Nanobody design against a bacterial DUF1902 domain-containing protein

Target sequence: MKPLEFYVTAVWDAEAGVWVSESDIIGLHVEAASLDEFEAAAAELGPQLILENHITKRDLSQRSLSELIPWIKFHTPQRGGATAA

Starting nanobody, numbered sequentially along the chain: QVQLVESGGGLVQPGGSLRLSCAASGSSIRFDIMGWYRQAPGEQRESVASMLTNGLTNYADSVKGRFTISRDNAKNTVALQMNSLKPEDTAVYYCHAAKFRPNGLDEYWGQGTQVTVSS

Structure prediction before any mutation:
């Protein structure tokens, strides 16, 4: 069975001076002053929100425990973009 | 250090009932899944019942309608009410708990409690 894959992208909001989240995890809304704080918050909240909003009864009945492990890819802007100033 | 402690196993006649209980100690971790597995001699360990923190449950087809899982998330306890027991339910029953992490999970197992259904 295909792994549950999600992404969390840190996007710089220059007007607010914070990193903000863009994600396919329903309900994930993170704002943080640093990438370290951003990633810590997203790592804490992400699995919890995946269980709340993305795990169905079918997933629970058909997937082994290892197949319920959420794969969360963290994307930060790389050099060449509007990365943290 | 997390420890899962089962209780409530024993010998019962077919058609009887038992209630298994499991308490987690040594941590304030709020587990994402708690549940019960069983293993009969010569067989693979199988999931019997599980419950997420949000109340979503799953049961093995062989126990639906006869077994009921319940949790107390504040106390980190899980119980299994087993009714209408059959000889086929004879097994060692294991308490199980897990916490999801990004790209992984932490699992915890009890030592098991024997349930024997025999006339």
């Amino acid at each position: 069975m295909k792994p549950l894959e999600f992404y969390v992208t840190a996007v710089w909001d220059a007007e607010a001076g914070v990193w903000v989240s863009e994600s396919d995890i329903i309900g994930l809304h993170v704002e943080a002053a640093s990438l370290d704080e951003f990633e810590a918050a997203a790592a804490e909240l992400g699995p919890q929100l995946i269980l709340e909003n993305h795990i169905t009864k079918r997933d629970l009945s058909q997937r082994s425990l290892s197949e319920l492990i959420p794969w969360i890819k963290f994307h930060t802007p790389q050099r060449g973009g509007a990365t943290a100033a | 250090q997390v420890q899962l402690v089962e209780s409530g196993g024993g010998l019962v006649q077919p058609g009887g009932s038992l209630r298994l209980s499991c308490a987690a100690s040594g941590s304030s971790i709020r587990f994402d899944i708690m549940g019960w597995y069983r293993q009969a001699p010569g067989e693979q360990r199988e999931s019997v019942a599980s419950m997420l923190t949000n109340g979503l449950t799953n049961y093995a087809d062989s126990v639906k309608g006869r077994f009921t899982i319940s949790r107390d998330n504040a106390k980190n306890t899980v119980a299994l009410q087993m009714n209408s027991l059959k000889p086929e339910d004879t097994a060692v029953y294991y308490c199980h708990a897990a916490k999801f992490r990004p790209n992984g999970l932490d699992e915890y197992w009890g030592q098991g409690t024997q349930v024997t259904v025999s006339s």

All structures and outcomes were computed rather than measured, with each effect judged by comparing predicted interfaces.

Step 1. Three replacements were made in the binder: T to Q at position 57, F to W at position 100 and N to I at position 103. Against the parent (the best design so far, here the starting nanobody), they were predicted to leave a poorer binder. In the parent, T57 in CDR2 had a backbone hydrogen bond to target K57. In CDR3, F100 lay against target L51, L65, L68 and P70, while N103 touched target W71 and hydrogen-bonded to the backbone of P70 and I72. The variant could not be placed reliably, no single replacement could be blamed, and all three were dropped.

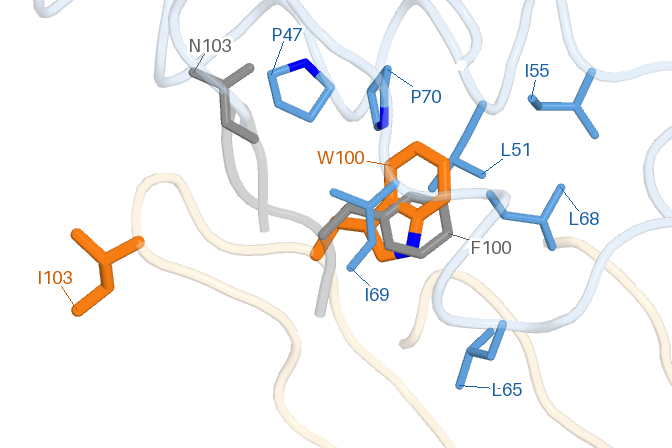
F to W at position 100 and N to I at position 103 near target L51, L65, L68 and P70, with old side chains gray, new ones orange and target residues blue. Throughout, dashed lines are the polar contacts of just the one model drawn; some don't hold up in repeat predictions, and the text doesn't count them.

Step 2. The short version for S to D at position 50, R to G at position 101 and L to D at position 105: likely much worse binding. Binder S50 had only grazed target L60, and R101 target P47 and P70, but L105 had rested on target L65 and I69. No dependable complex emerged, and the set was discarded. Putting a charge against those hydrophobic side chains may have been costly, though this step did not separate the causes.

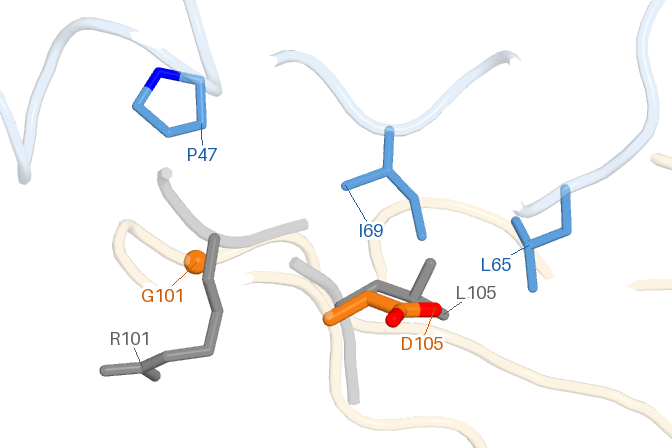
L to D at position 105 and R to G at position 101, with target P47, L65 and I69.

Step 3. S to T at position 50, in CDR2, was expected to leave binding about as it was. Serine and threonine both just brushed target L60, so the added methyl group apparently found little to do. The parent was retained.

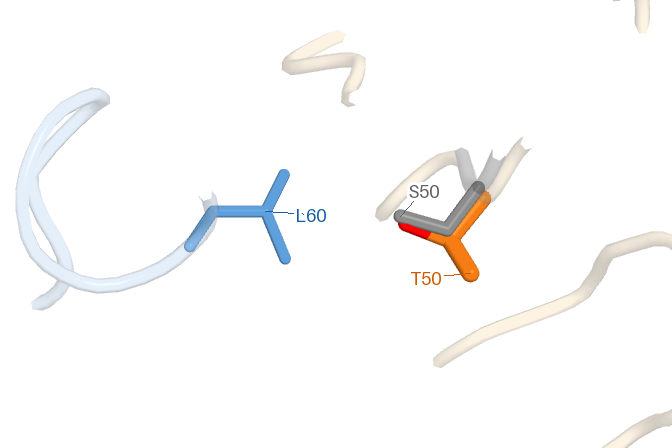
S to T at position 50, beside target L60.

Step 4. With D to F at position 32 installed in CDR1, the binder was predicted to be roughly equivalent. D32 had leaned on target L51, whereas the phenylalanine held no lasting contact. Binder I33 picked up target L51 and binder L52 reached target I55, while binder E107 lost target L65. These shifts may have offset one another, and D32 stayed.

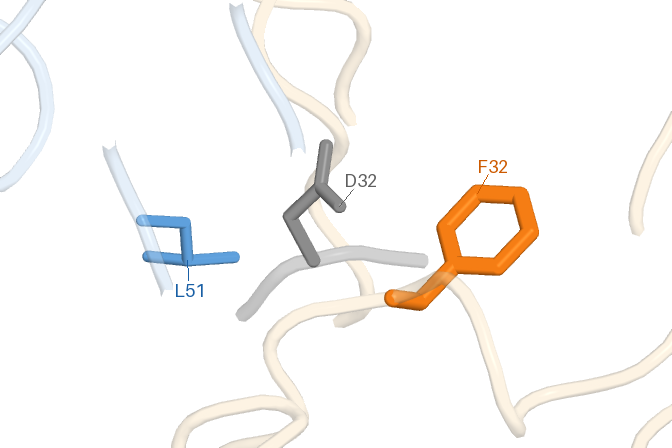
D to F at position 32, with target L51.

Step 5. Swapping E to Q at position 107, in CDR3, gave a design predicted to bind much like the parent. Both side chains lay against target L65. They are similar in shape, which suggested that the charge mattered little to this contact. The replacement was not kept.

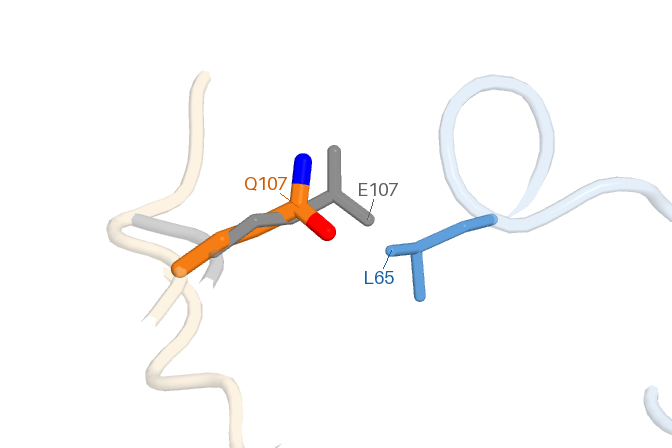
E to Q at position 107, beside target L65.

Step 6. The likely effect of N to D at position 58, in CDR2, was that binding got neither stronger nor weaker. Aspartate met target L60 and S61 just as asparagine had, so a negative charge seemed tolerated here without being useful. The parent stood.

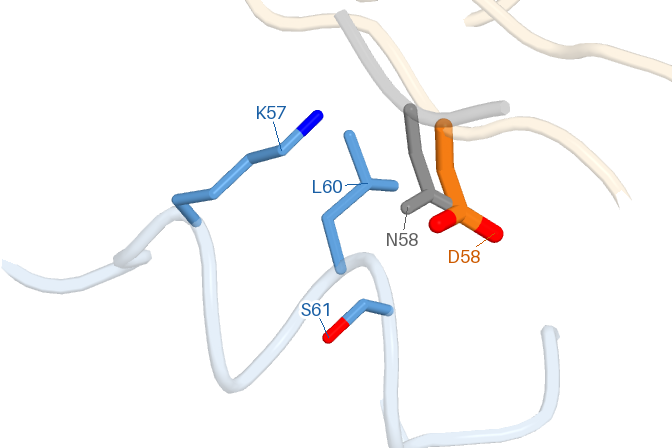
N to D at position 58, with target K57, L60 and S61.

Step 7. Against the parent, N to I at position 103, G to N at position 104 and E to L at position 107 were predicted to yield a poorer binder. In CDR3, N103 had bonded to the backbone of target P70 and I72, G104 had skimmed target I69, and E107 had touched target L65. The variant's placement was too uncertain to read new contacts, and it was set aside. Isoleucine at position 103 also appeared in step 1, but never alone, so it remained only a suspect.

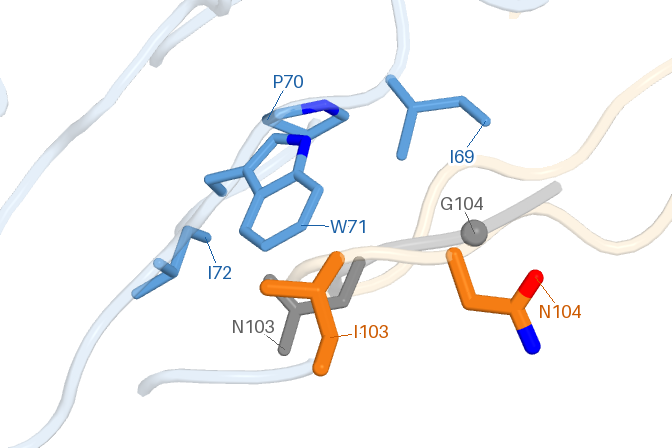
N to I at position 103 and G to N at position 104, with target I69, P70, W71 and I72.

Step 8. The short version for F to L at position 100: likely better binding. The phenylalanine had spanned target L51, L65, L68 and P70, while the leucine kept L51 and P70. The lost contacts did not explain the gain, though a smaller, more flexible hydrophobic side chain may have fitted among the target's leucines with less crowding. This design became the parent.

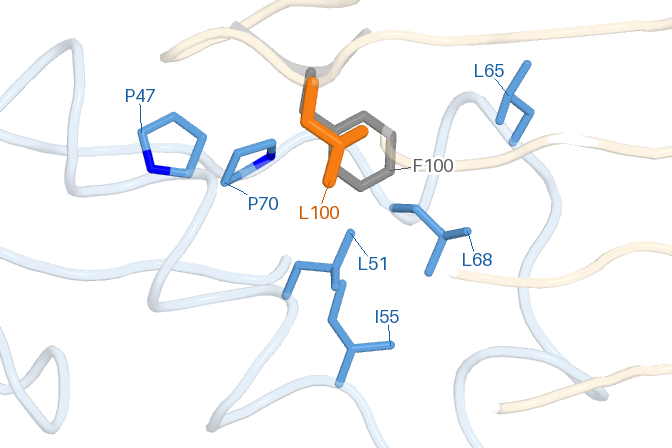
F to L at position 100, among target L51, L65, L68 and P70.

Step 9. N to Y at position 103 was expected to weaken binding. Tyrosine preserved the hydrogen bonds to the backbone of target P70 and I72 and the contact with W71, and it also packed against I72. Elsewhere, binder A98 gained target L65, but binder H96 lost it and binder L56 lost target K57. The local contacts looked no worse, so the cost may have come from those more distant shifts. The parent kept N103.

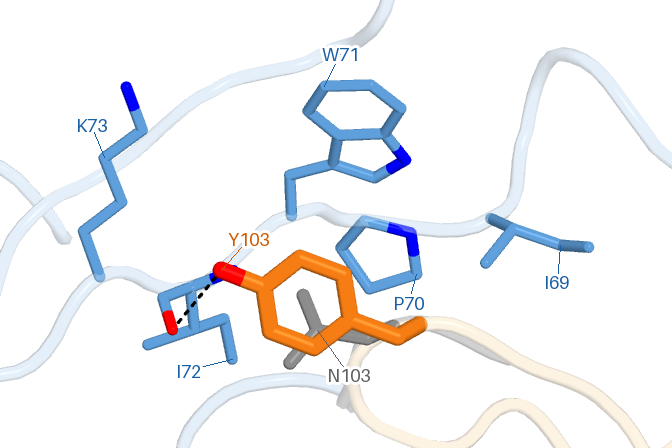
N to Y at position 103, along target I69 to K73.

Step 10. With L to Y at position 56, N to Y at position 103 and G to T at position 104 installed, the binder was predicted to be superior. Binder Y56, in CDR2, lay on target T56 and K57 as the leucine had. Y103 again added packing on target I72, and T104 brushed target I69, where the glycine had brushed both I69 and P70. Binder K99 formed a salt bridge with target E44, and binder L100 moved from target P70 to L68 and I69. Binder T57 lost its hydrogen bond to target K57, and binder H96 lost target L65. Since Y103 alone had been unfavorable, one or both companions apparently mattered. All three were carried forward.

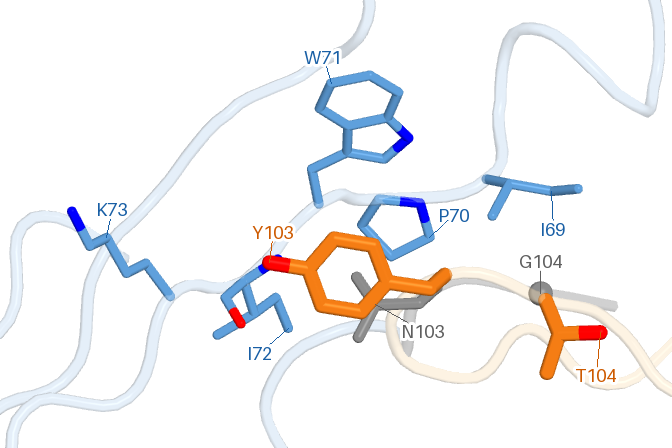
N to Y at position 103 and G to T at position 104, along target I69 to K73.

Step 11. Swapping G to K at position 55, P to A at position 102 and T to G at position 104 gave a binder predicted to be much weaker. G55 in CDR2 had no persistent contact and T104 only skimmed target I69, but P102 had sat against target A43, P47 and I72. No trustworthy complex was obtained. Removing a proline and adding a glycine could have loosened CDR3, although the lysine could not be ruled out. None was kept.

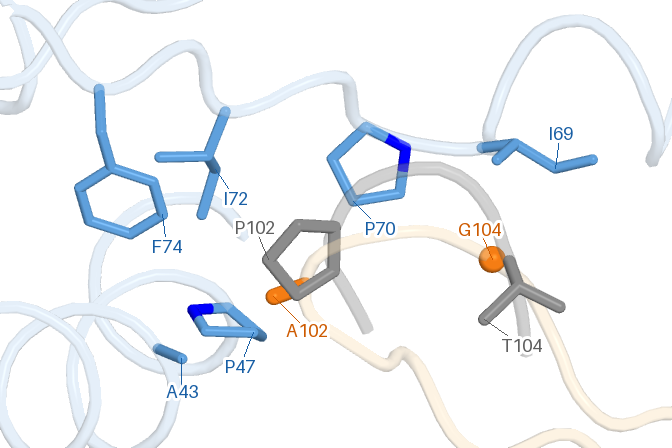
P to A at position 102 and T to G at position 104, with target A43, P47, I69 and I72.

Step 12. The likely effect of L to Y at position 52, in CDR2, was that binding got stronger. The leucine had touched target L51 and L60, and the tyrosine kept both while extending to L68. Binder I33 gained target L65, and binder Y56 traded target T56 for L60. Binder N58 lost target L60, and binder L100 lost target L51. The long, flat ring plausibly covered more of the leucine patch on the target's helices. This variant became the parent.

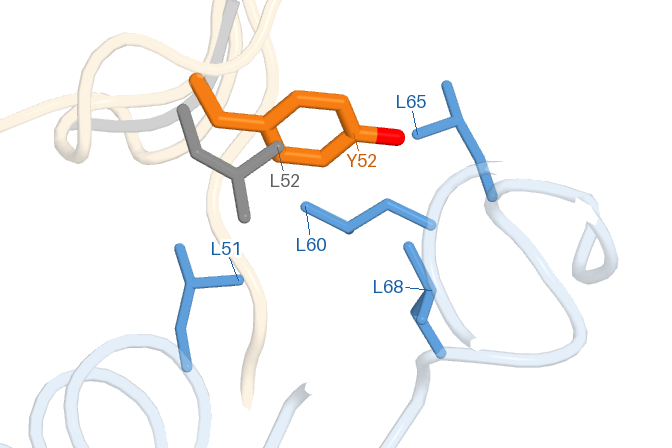
L to Y at position 52, among target L51, L60, L65 and L68.

Step 13. Against the parent, Y to W at position 56 was predicted to leave a poorer binder. Tryptophan retained the tyrosine's contacts with target K57 and L60 and added I55 and T56, while binder N58 gained a hydrogen bond to the backbone of target L60. The broader contact did not account for the decline, though the larger ring may have fitted awkwardly. Y56 stayed.

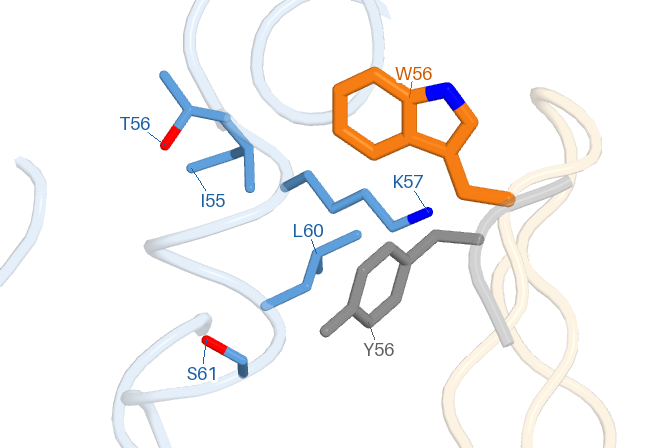
Y to W at position 56, with target I55, T56, K57 and L60.

Step 14. The short version for L to G at position 100: likely much worse binding. Binder L100 had nestled against target L68 and I69, and the glycine variant could not be positioned with confidence. Glycine presumably removed that hydrophobic packing and made the loop floppier. Together with step 8, this suggested that a medium-sized side chain suited the position, and leucine was retained.

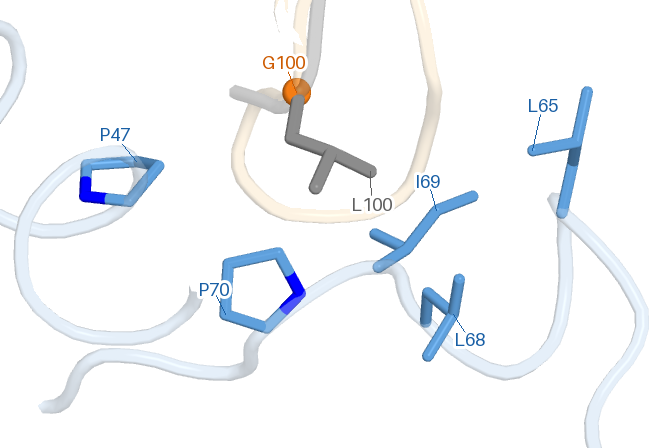
L to G at position 100, with the variant laid onto the parent's pose near target L65, L68, I69 and P70.

Step 15. L to F at position 105 was expected to weaken binding sharply. Phenylalanine touched target L65 and I69, as leucine had, but the surroundings rearranged. Binder Y52 and L100 both lost target L68, and binder I33 lost target L65. In exchange, binder A98 reached target L65, and binder N54 and N58 hydrogen-bonded to the backbone of target L51 and L60, respectively. The bulkier ring may have pried apart hydrophobic packing that those bonds could not replace. The parent was unchanged.

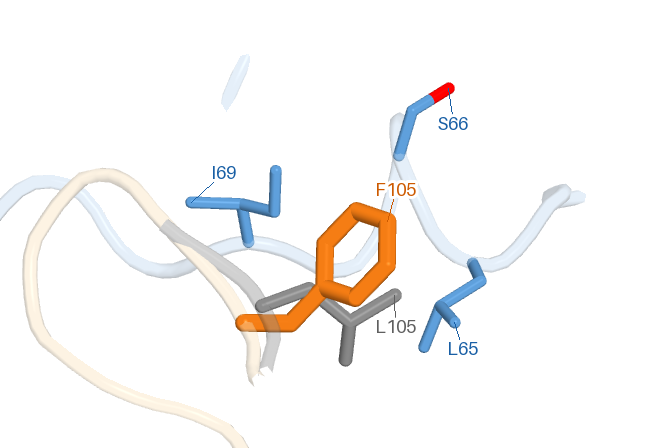
L to F at position 105, with target L65, S66 and I69.

Step 16. With R to A at position 30 installed in CDR1, the binder was predicted to be about equivalent. Arginine had only glanced off target Q48, and alanine made no regular contact, suggesting that this peripheral position contributed little. The replacement was not adopted.

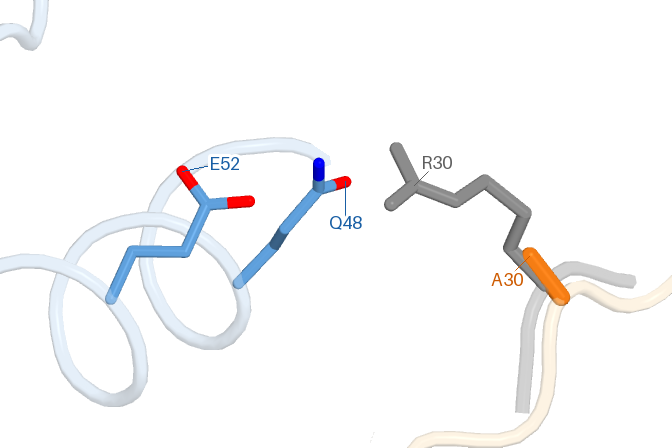
R to A at position 30, with target Q48 and E52.

Step 17. Swapping Y to N at position 103 restored the original residue and gave a binder predicted to be weaker. The hydrogen bonds to target P70 and I72 and the contact with W71 survived, but packing on I72 disappeared, and binder L100 lost target I69. Tyrosine thus helped in this parent despite hurting in step 9, so its value seemed to depend on the replacements made since. Y103 was kept.

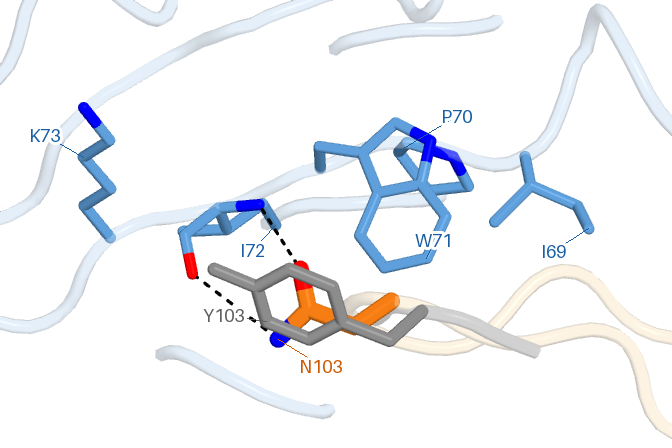
Y to N at position 103, along target I69 to K73.

The best design was the one from step 12, carrying Y52, Y56, L100, Y103 and T104. It was predicted to bind far better than the starting nanobody, although confidence in its modelled interface was only moderate.

Final sequence: QVQLVESGGGLVQPGGSLRLSCAASGSSIRFDIMGWYRQAPGEQRESVASMYTNGYTNYADSVKGRFTISRDNAKNTVALQMNSLKPEDTAVYYCHAAKLRPYTLDEYWGQGTQVTVSS

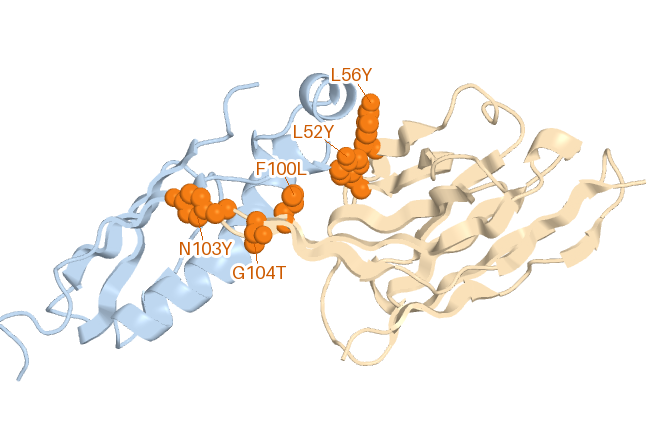
The whole final complex, with the target pale blue, the binder pale orange and side chains that differ from the start as orange spheres.

The predictions favored well-fitted hydrophobic cover of target L51, L60, L65, L68 and I69. On the binder, that meant tyrosine at position 52 reaching across the leucines, tyrosine rather than tryptophan at position 56 against target K57 and L60, and leucine at both positions 100 and 105.

They also favored a CDR3 that followed target P70 to I72 with backbone hydrogen bonds from position 103. Tyrosine added packing there, but was preferred only in designs that also had Y56 and T104. Binder P102 lay on target A43, P47 and I72, and binder R101 formed a salt bridge with target E44 in the final model, though neither was tested alone. Positions 30, 32, 50, 58 and 107 were indifferent to the single replacements tried.

The predictions argued against extra bulk at positions 56, 100 and 105, against glycine at position 100 and, less certainly, against charge at position 105 or a loosened CDR3 tip. They favored side chains of the fitting size over those that simply touched more of the target.